Student: The target is a glycoside hydrolase from Cytophagales.

Target sequence: MARTYTGTPYRSGGTSTSGIDCSGLLYAAFNTVGLQMPRISWQQSEIGYEVEVDKVRPGDLLFFVPDKGKAGYISHTGIVTEVRSRADIRFIHASSSRGVREDNLFTDYFKGRFVKAVRPF

Starting antibody Fv: VH: QVQLVQSGAEVKKPGASVKVSCKASGYTFTSHIMNWVRQAPGQGLEWMGWINILSGDTNYAQKVQGRVTMTADTSTSTAYMDLRSLRSDDTAVYYCARDGDKVKIFGMAVWGQGTTVTVSS VL: DIVMTQTPLSLSVTPGQPASISCKSSQSLLYEGRFNALYWYLQKPGQPPQLLIYKASNRFSGVPDRFSGSGSGTDFTLKISRVEAEDVGIYYCMQTKNRLDTFGQGTKVEIK

Backbone model:
Amino acid sequence: MARTYTGTPYRSGGTSTSGIDCSGLLYAAFNTVGLQMPRISWQQSEIGYEVEVDKVRPGDLLFFVPDKGKAGYISHTGIVTEVRSRADIRFIHASSSRGVREDNLFTDYFKGRFVKAVRPF
Amino acid sequence: QVQLVQSGAEVKKPGASVKVSCKASGYTFTSHIMNWVRQAPGQGLEWMGWINILSGDTNYAQKVQGRVTMTADTSTSTAYMDLRSLRSDDTAVYYCARDGDKVKIFGMAVWGQGTTVTVSS
Amino acid sequence: DIVMTQTPLSLSVTPGQPASISCKSSQSLLYEGRFNALYWYLQKPGQPPQLLIYKASNRFSGVPDRFSGSGSGTDFTLKISRVEAEDVGIYYCMQTKNRLDTFGQGTKVEIK
Repeated sequence: MARTYTGTPYRSGGTSTSGIDCSGLLYAAFNTVGLQMPRISWQQSEIGYEVEVDKVRPGDLLFFVPDKGKAGYISHTGIVTEVRSRADIRFIHASSSRGVREDNLFTDYFKGRFVKAVRPF
Repeated sequence: QVQLVQSGAEVKKPGASVKVSCKASGYTFTSHIMNWVRQAPGQGLEWMGWINILSGDTNYAQKVQGRVTMTADTSTSTAYMDLRSLRSDDTAVYYCARDGDKVKIFGMAVWGQGTTVTVSS
Repeated sequence: DIVMTQTPLSLSVTPGQPASISCKSSQSLLYEGRFNALYWYLQKPGQPPQLLIYKASNRFSGVPDRFSGSGSGTDFTLKISRVEAEDVGIYYCMQTKNRLDTFGQGTKVEIK
């Protein structure tokens, strides 16, 4: 599962425990269990179907833009690992500054950049 | 089917407030930006502001800054625009307008039917 | 604020003839080298506005192919190759590059 990559350093274009990026984490985690996941984050955002945030569950994908505002592009992605409450939804992702880690969707940084949640399968 | 249905027409006196509702259906409410646009009789379109539904972040046009509050209730999929200290030049049709999405289309792809607000002594 | 200037403000067109509307912005609408954040809307009489063109040149779903958008940076054009009676209304350009959206003044299109 994606948690096996926790602590893996960030590497642009990476998909291994030696180095991984955000879309590479999704690619590696899902292909490991035999599910075909696209490599590029915007393609990943278009598989499956959208879900409301109050209905997300572990395994759903979260997508983000680089900055707060209205215009953007998908620049970051992660996998929901745990729903603790309506205001605490944990996801695992590859942080460019800290490698693979878990964070909460509802921190000011992530909630302001949130695009959508999808259920890939 | 994507739809925005607004509250009915309002007649107000100067100095009063008005709160227009916009009920959303047929899409993932938390994945979108809601805009508010008004149109005074015989005039062009005037953008008033937007709200990011998930984060609650807002940005308002300078002309209404300090008098407008935009909110959303995700449990009822309803957005609200509250305009205070009404003046006669606030007489207009008020529209809610959803973005196309946050990464591909943006803009204002889905519009409510409009709510006429008349401010007269 | 980015100022959006439309010309002409009014058009009277014989049915079946082309129409062209110019929109100029006070600043480049190119968003981070990726796309032009320029939008065209039509407001038919008695109706809310409807999206026609997004990102300068892309037709929105259901919009007939007689509508086309072009331009980049600060200069944009909406063309209607053959105007039909149902195309009557007011056309607005709009930018969404910054945090403050702005509309052009509108161009009224009528049939003569």

Tutor: Every structure and every effect on binding here is a computed prediction, not a measurement.

Student: The first trial swaps H:lysine 102 to tryptophan, numbering each chain sequentially, with H: and L: marking the antibody's heavy and light chains. This CDR-H3 lysine hydrogen-bonds to the backbone of target Phe114 and rests against Val115. How does the swap look for binding?

Tutor: Poor; predicted binding deteriorates sharply, and no reliable pose emerges. A bulky, neutral ring may be ill suited to a spot that holds a flexible, positive side chain.

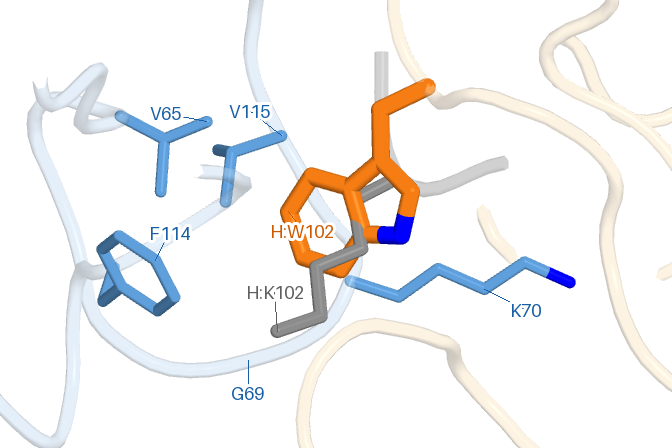
H:lysine 102 to tryptophan, with the old side chain in gray, the new one in orange and target residues, including Lys70, Phe114 and Val115, in blue. These views use one predicted model apiece and draw its polar contacts as dashes; the text follows the consensus of the predictions, so the two can differ.

Student: In CDR-L1, L:Phe35 only grazes target Gly72. What's the binding outcome of L:phenylalanine 35 to leucine?

Tutor: A predicted reduction, with the pose left uncertain. So faint a contact hardly explains it, though the ring might help shape its own loop.

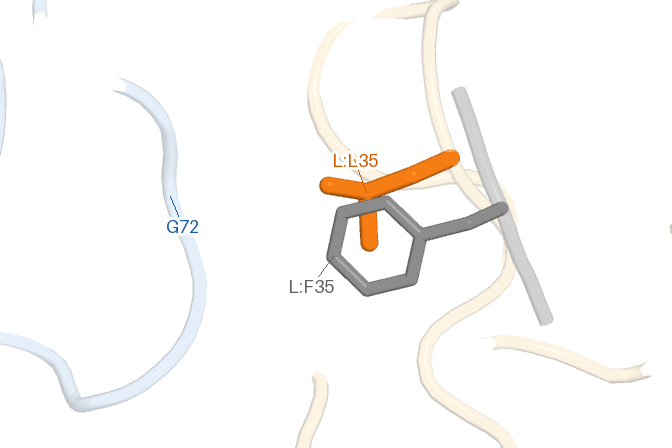
L:phenylalanine 35 to leucine, with target Gly72.

Student: H:Ser55 in CDR-H2 sits against Lys111, on a target helix. Is H:serine 55 to glutamine tolerated without loss of affinity?

Tutor: No, much of the predicted affinity is lost. The antibody cannot be placed with confidence, and one possibility is that a longer side chain lacks room beside the helix.

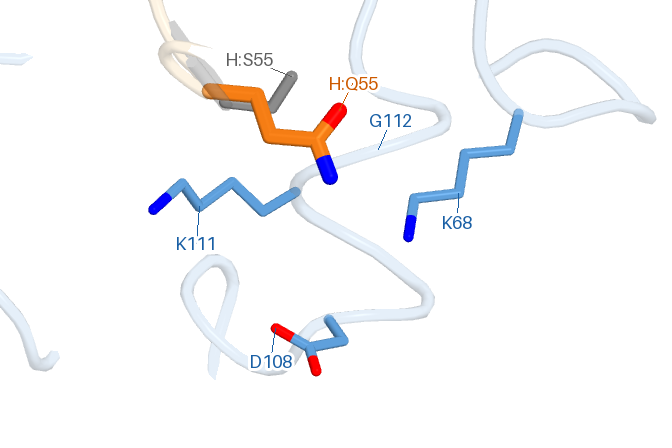
H:serine 55 to glutamine, with target Asp108, Lys111 and Gly112.

Student: At that same contact with target Lys111, is H:serine 55 to asparagine a neutral change as far as binding goes?

Tutor: No, it's predicted to be highly detrimental, again without a dependable pose. Asparagine is polar like serine and shorter than glutamine, so even modest extra bulk seems unwelcome.

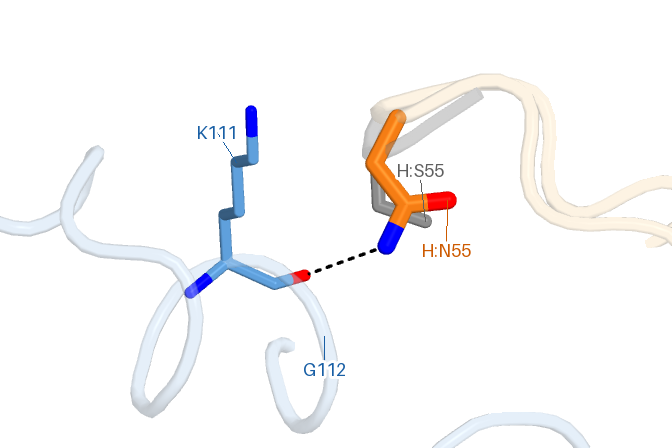
H:serine 55 to asparagine, with target Lys111 and Gly112.

Student: The next trial swaps H:serine 31 to arginine in CDR-H1, where the serine touches Lys116 on a target strand. Is this variant a stronger binder than the running best, still the starting design?

Tutor: Yes, it's predicted to be stronger, and it becomes the running best. H:Arg31 lies against target Glu50 and forms a salt bridge with it. The likely benefit is a long, positive side chain reaching an acid that serine cannot. Other contacts shift too: L:Tyr31 gains a hydrogen bond to target Asp67, while H:Asn35 loses one to target Lys70.

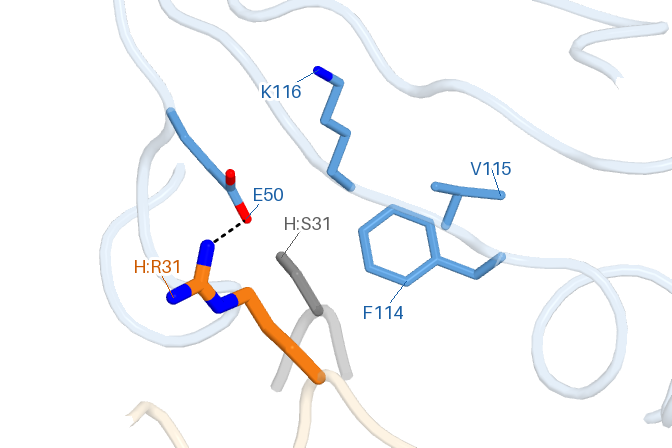
H:serine 31 to arginine, with target Glu50, Val115 and Lys116.

Student: Then comes H:serine 55 to arginine, back at the contact with target Lys111. Which better describes this variant: a stronger binder than the running best, or a weaker one?

Tutor: A far weaker one in the prediction, with no trustworthy pose. Size is again the likely trouble, and a positive charge next to the target's lysine could add to it.

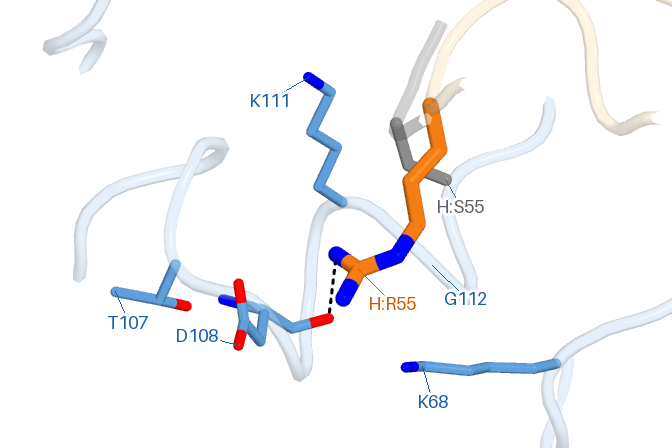
H:serine 55 to arginine, with target Lys68, Asp108 and Lys111.

Student: L:Thr96 in CDR-L3 lightly brushes target Lys70 and Ala71. How does L:threonine 96 to asparagine look for binding?

Tutor: Poor; modelled binding falls steeply, and the placement is unclear. Those slight contacts don't account for such a drop. Perhaps threonine's compact, branched shape supports the surrounding antibody loops.

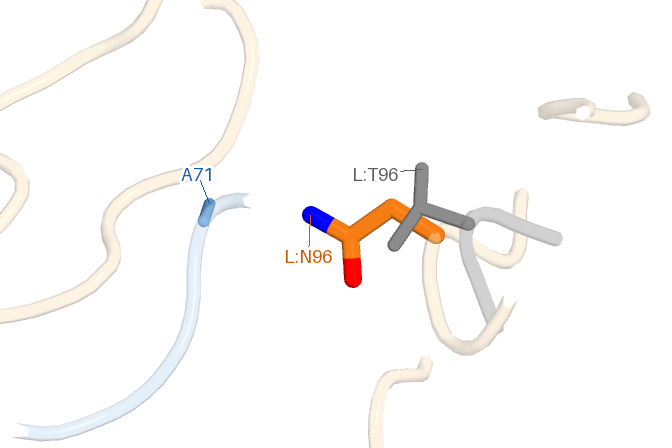
L:threonine 96 to asparagine, with target Ala71.

Student: H:Asp57 in CDR-H2 forms a salt bridge with Lys68, in a target loop. What's the binding outcome of H:aspartate 57 to glutamate?

Tutor: A large predicted reduction, leaving no firm pose to inspect. The charge is unchanged, which suggests that the extra carbon's reach or flexibility is the problem.

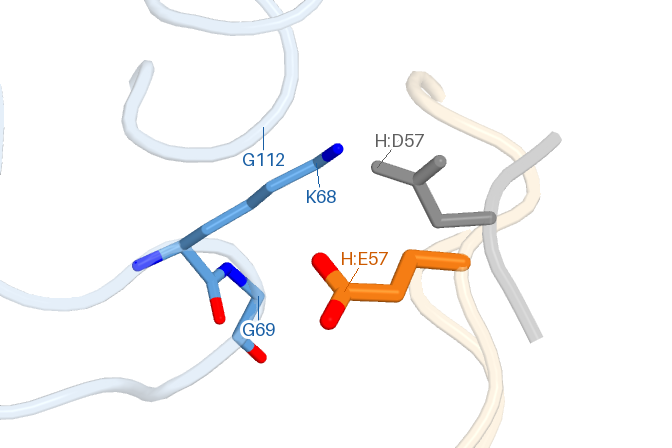
H:aspartate 57 to glutamate, with target Lys68, Gly69 and Gly112.

Student: L:Tyr31 in CDR-L1 hydrogen-bonds to target Asp67 and leans on Lys70 and Tyr73 in the same loop. Is L:tyrosine 31 to leucine tolerated without loss of affinity?

Tutor: No, computed affinity drops heavily, and the new contacts are uncertain. Leucine has neither the hydroxyl for that bond nor the broad ring for packing, and either loss could matter.

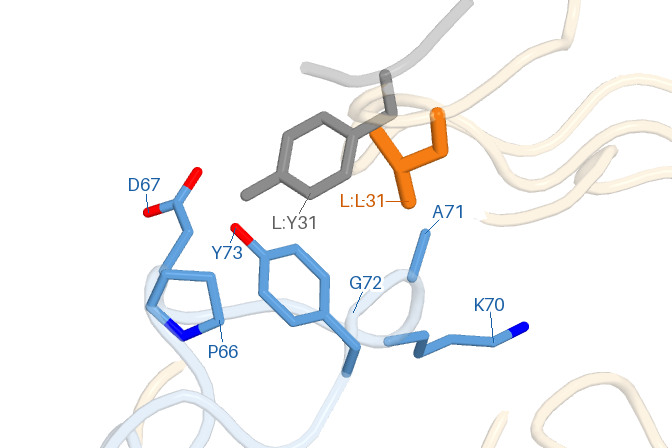
L:tyrosine 31 to leucine, with target Asp67, Lys70 and Tyr73.

Student: In the running best, L:Phe35 lies against target Ala71 and Gly72. Is L:phenylalanine 35 to glutamine neutral for binding?

Tutor: No, it's expected to be very detrimental, and no convincing pose results. Such small target residues leave their backbone accessible, and a flat ring probably covers it better than a flexible amide.

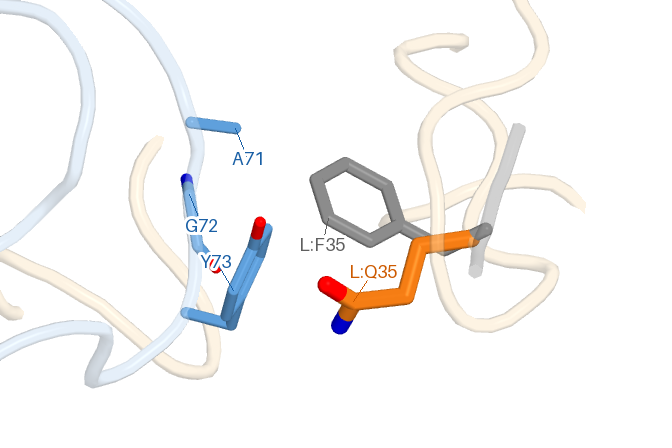
L:phenylalanine 35 to glutamine, laid onto the earlier design's pose, with target Ala71, Gly72 and Tyr73.

Student: Another trial replaces that ring beside target Ala71 and Gly72 by swapping L:phenylalanine 35 to aspartate. Is this variant a stronger binder than the running best?

Tutor: No, it's predicted to be much weaker, with its placement unresolved. Burying a charge may be costly, but leucine and glutamine also fall short, so the missing ring is the likelier common cause.

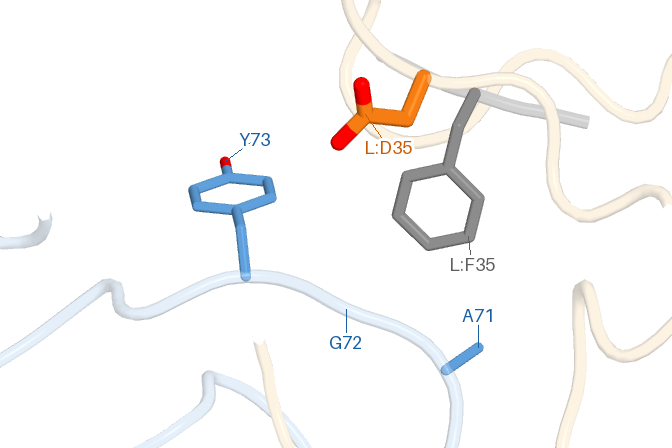
L:phenylalanine 35 to aspartate, with target Ala71, Gly72 and Tyr73.

Student: H:Phe106 in CDR-H3 contacts target Lys70 and Ala71. Which better describes the H:phenylalanine 106 to proline variant: a stronger binder than the running best, or a weaker one?

Tutor: A stronger one by prediction, so the swap joins H:Arg31 in the running best. The proline only skims target Lys70 and Gly72. H:Asn35 regains its hydrogen bond to target Lys70, although the backbone of L:Lys97 loses one to that residue. The contacts give no clear explanation; proline may stiffen CDR-H3 or leave the target loop more room.

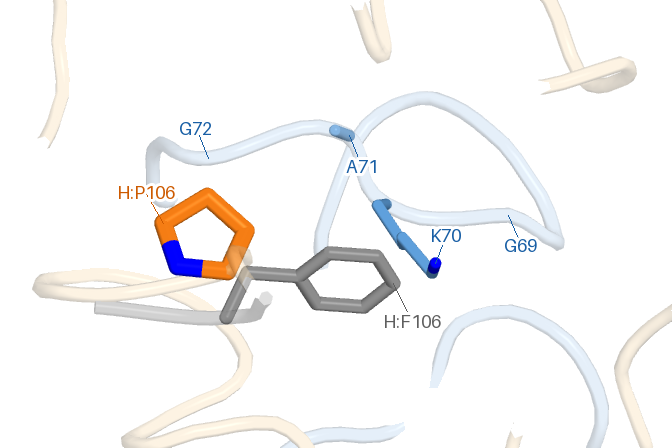
H:phenylalanine 106 to proline, with target Lys70, Ala71 and Gly72.

Student: H:Ser55 still touches target Lys111. How does H:serine 55 to phenylalanine look for binding?

Tutor: Poor; predicted binding worsens greatly. The ring does meet target Phe106, Lys111 and Phe114, and H:Arg31 gains a salt bridge to target Glu52 while losing touch with Lys116. These contacts don't explain the decline, but it fits the inference that this position needs a small residue.

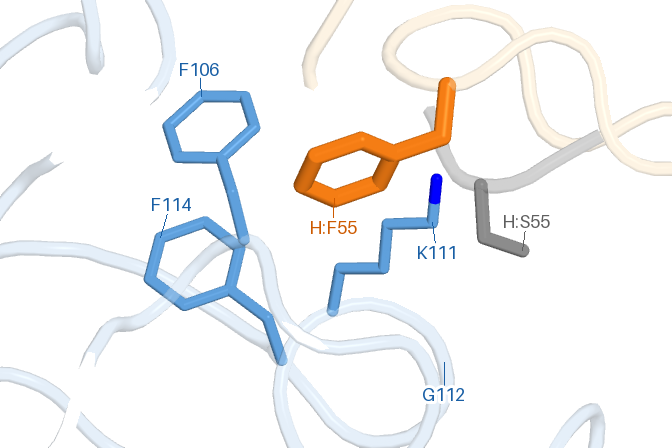
H:serine 55 to phenylalanine, with target Phe106, Lys111 and Phe114.

Student: H:Lys102 retains its hydrogen bond to the backbone of target Phe114. What's the binding outcome of H:lysine 102 to arginine?

Tutor: A predicted improvement, and the swap is kept. H:Arg102 hydrogen-bonds to the target backbone at Asp67, Lys68, Gly69, Gly112 and Phe114. It also nestles against target Lys70 and Arg113, and its own backbone bonds to that of target Gly72. Arginine keeps the positive charge while spreading hydrogen-bond donors across a flat tip, which plausibly lets it bridge the target's loop and helix.

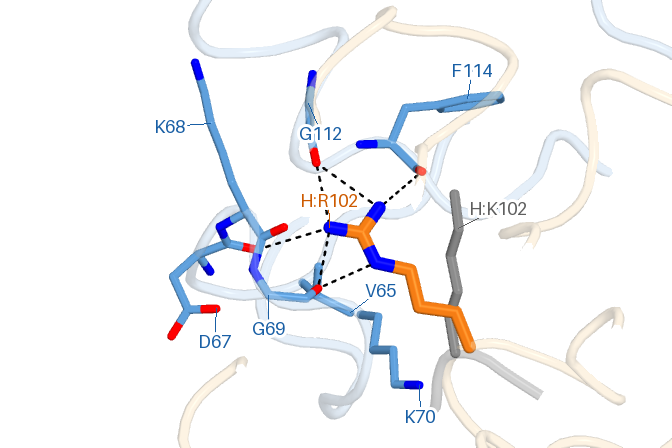
H:lysine 102 to arginine, with target Asp67, Lys68, Gly69, Gly112 and Phe114.

Student: Which design ranks best overall?

Tutor: The one combining H:serine 31 to arginine, H:phenylalanine 106 to proline and H:lysine 102 to arginine. Its predicted binding is far better than the starting design's, and its interface is modelled with confidence.

Final sequence: VH: QVQLVQSGAEVKKPGASVKVSCKASGYTFTRHIMNWVRQAPGQGLEWMGWINILSGDTNYAQKVQGRVTMTADTSTSTAYMDLRSLRSDDTAVYYCARDGDRVKIPGMAVWGQGTTVTVSS VL: DIVMTQTPLSLSVTPGQPASISCKSSQSLLYEGRFNALYWYLQKPGQPPQLLIYKASNRFSGVPDRFSGSGSGTDFTLKISRVEAEDVGIYYCMQTKNRLDTFGQGTKVEIK

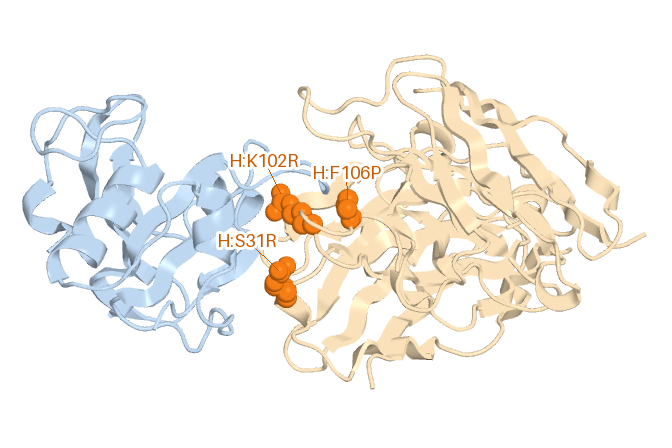
The whole final complex, with the target in pale blue, the antibody in pale orange and the side chains that differ from the start as orange spheres.

Student: So what does this target want from a binder?

Tutor: The predictions favor a close hold on the target loop from Asp67 to Ile74 and on the stretch from Lys111 to Lys116. H:Arg102 links the two through their backbones, H:Arg31 supplies a long, positive side chain for target Glu50, and compact H:Pro106 is preferred to phenylalanine beside the loop.

They also favor keeping the aromatic rings of L:Tyr31 and L:Phe35 against that loop, along with small H:Ser55, short H:Asp57 and branched L:Thr96. In the final model, H:Leu54 and H:Val103 cover hydrophobic target residues, while H:Asn35 and L:Asp101 give target Lys70 polar partners, though no trial tests those positions.

The predictions argue against enlarging H:Ser55, replacing either light-chain ring with a nonaromatic side chain, or putting tryptophan at H:102. Even mild-looking substitutes, glutamate at H:57 and asparagine at L:96, are best avoided, since this site appears to care about length and shape as well as charge.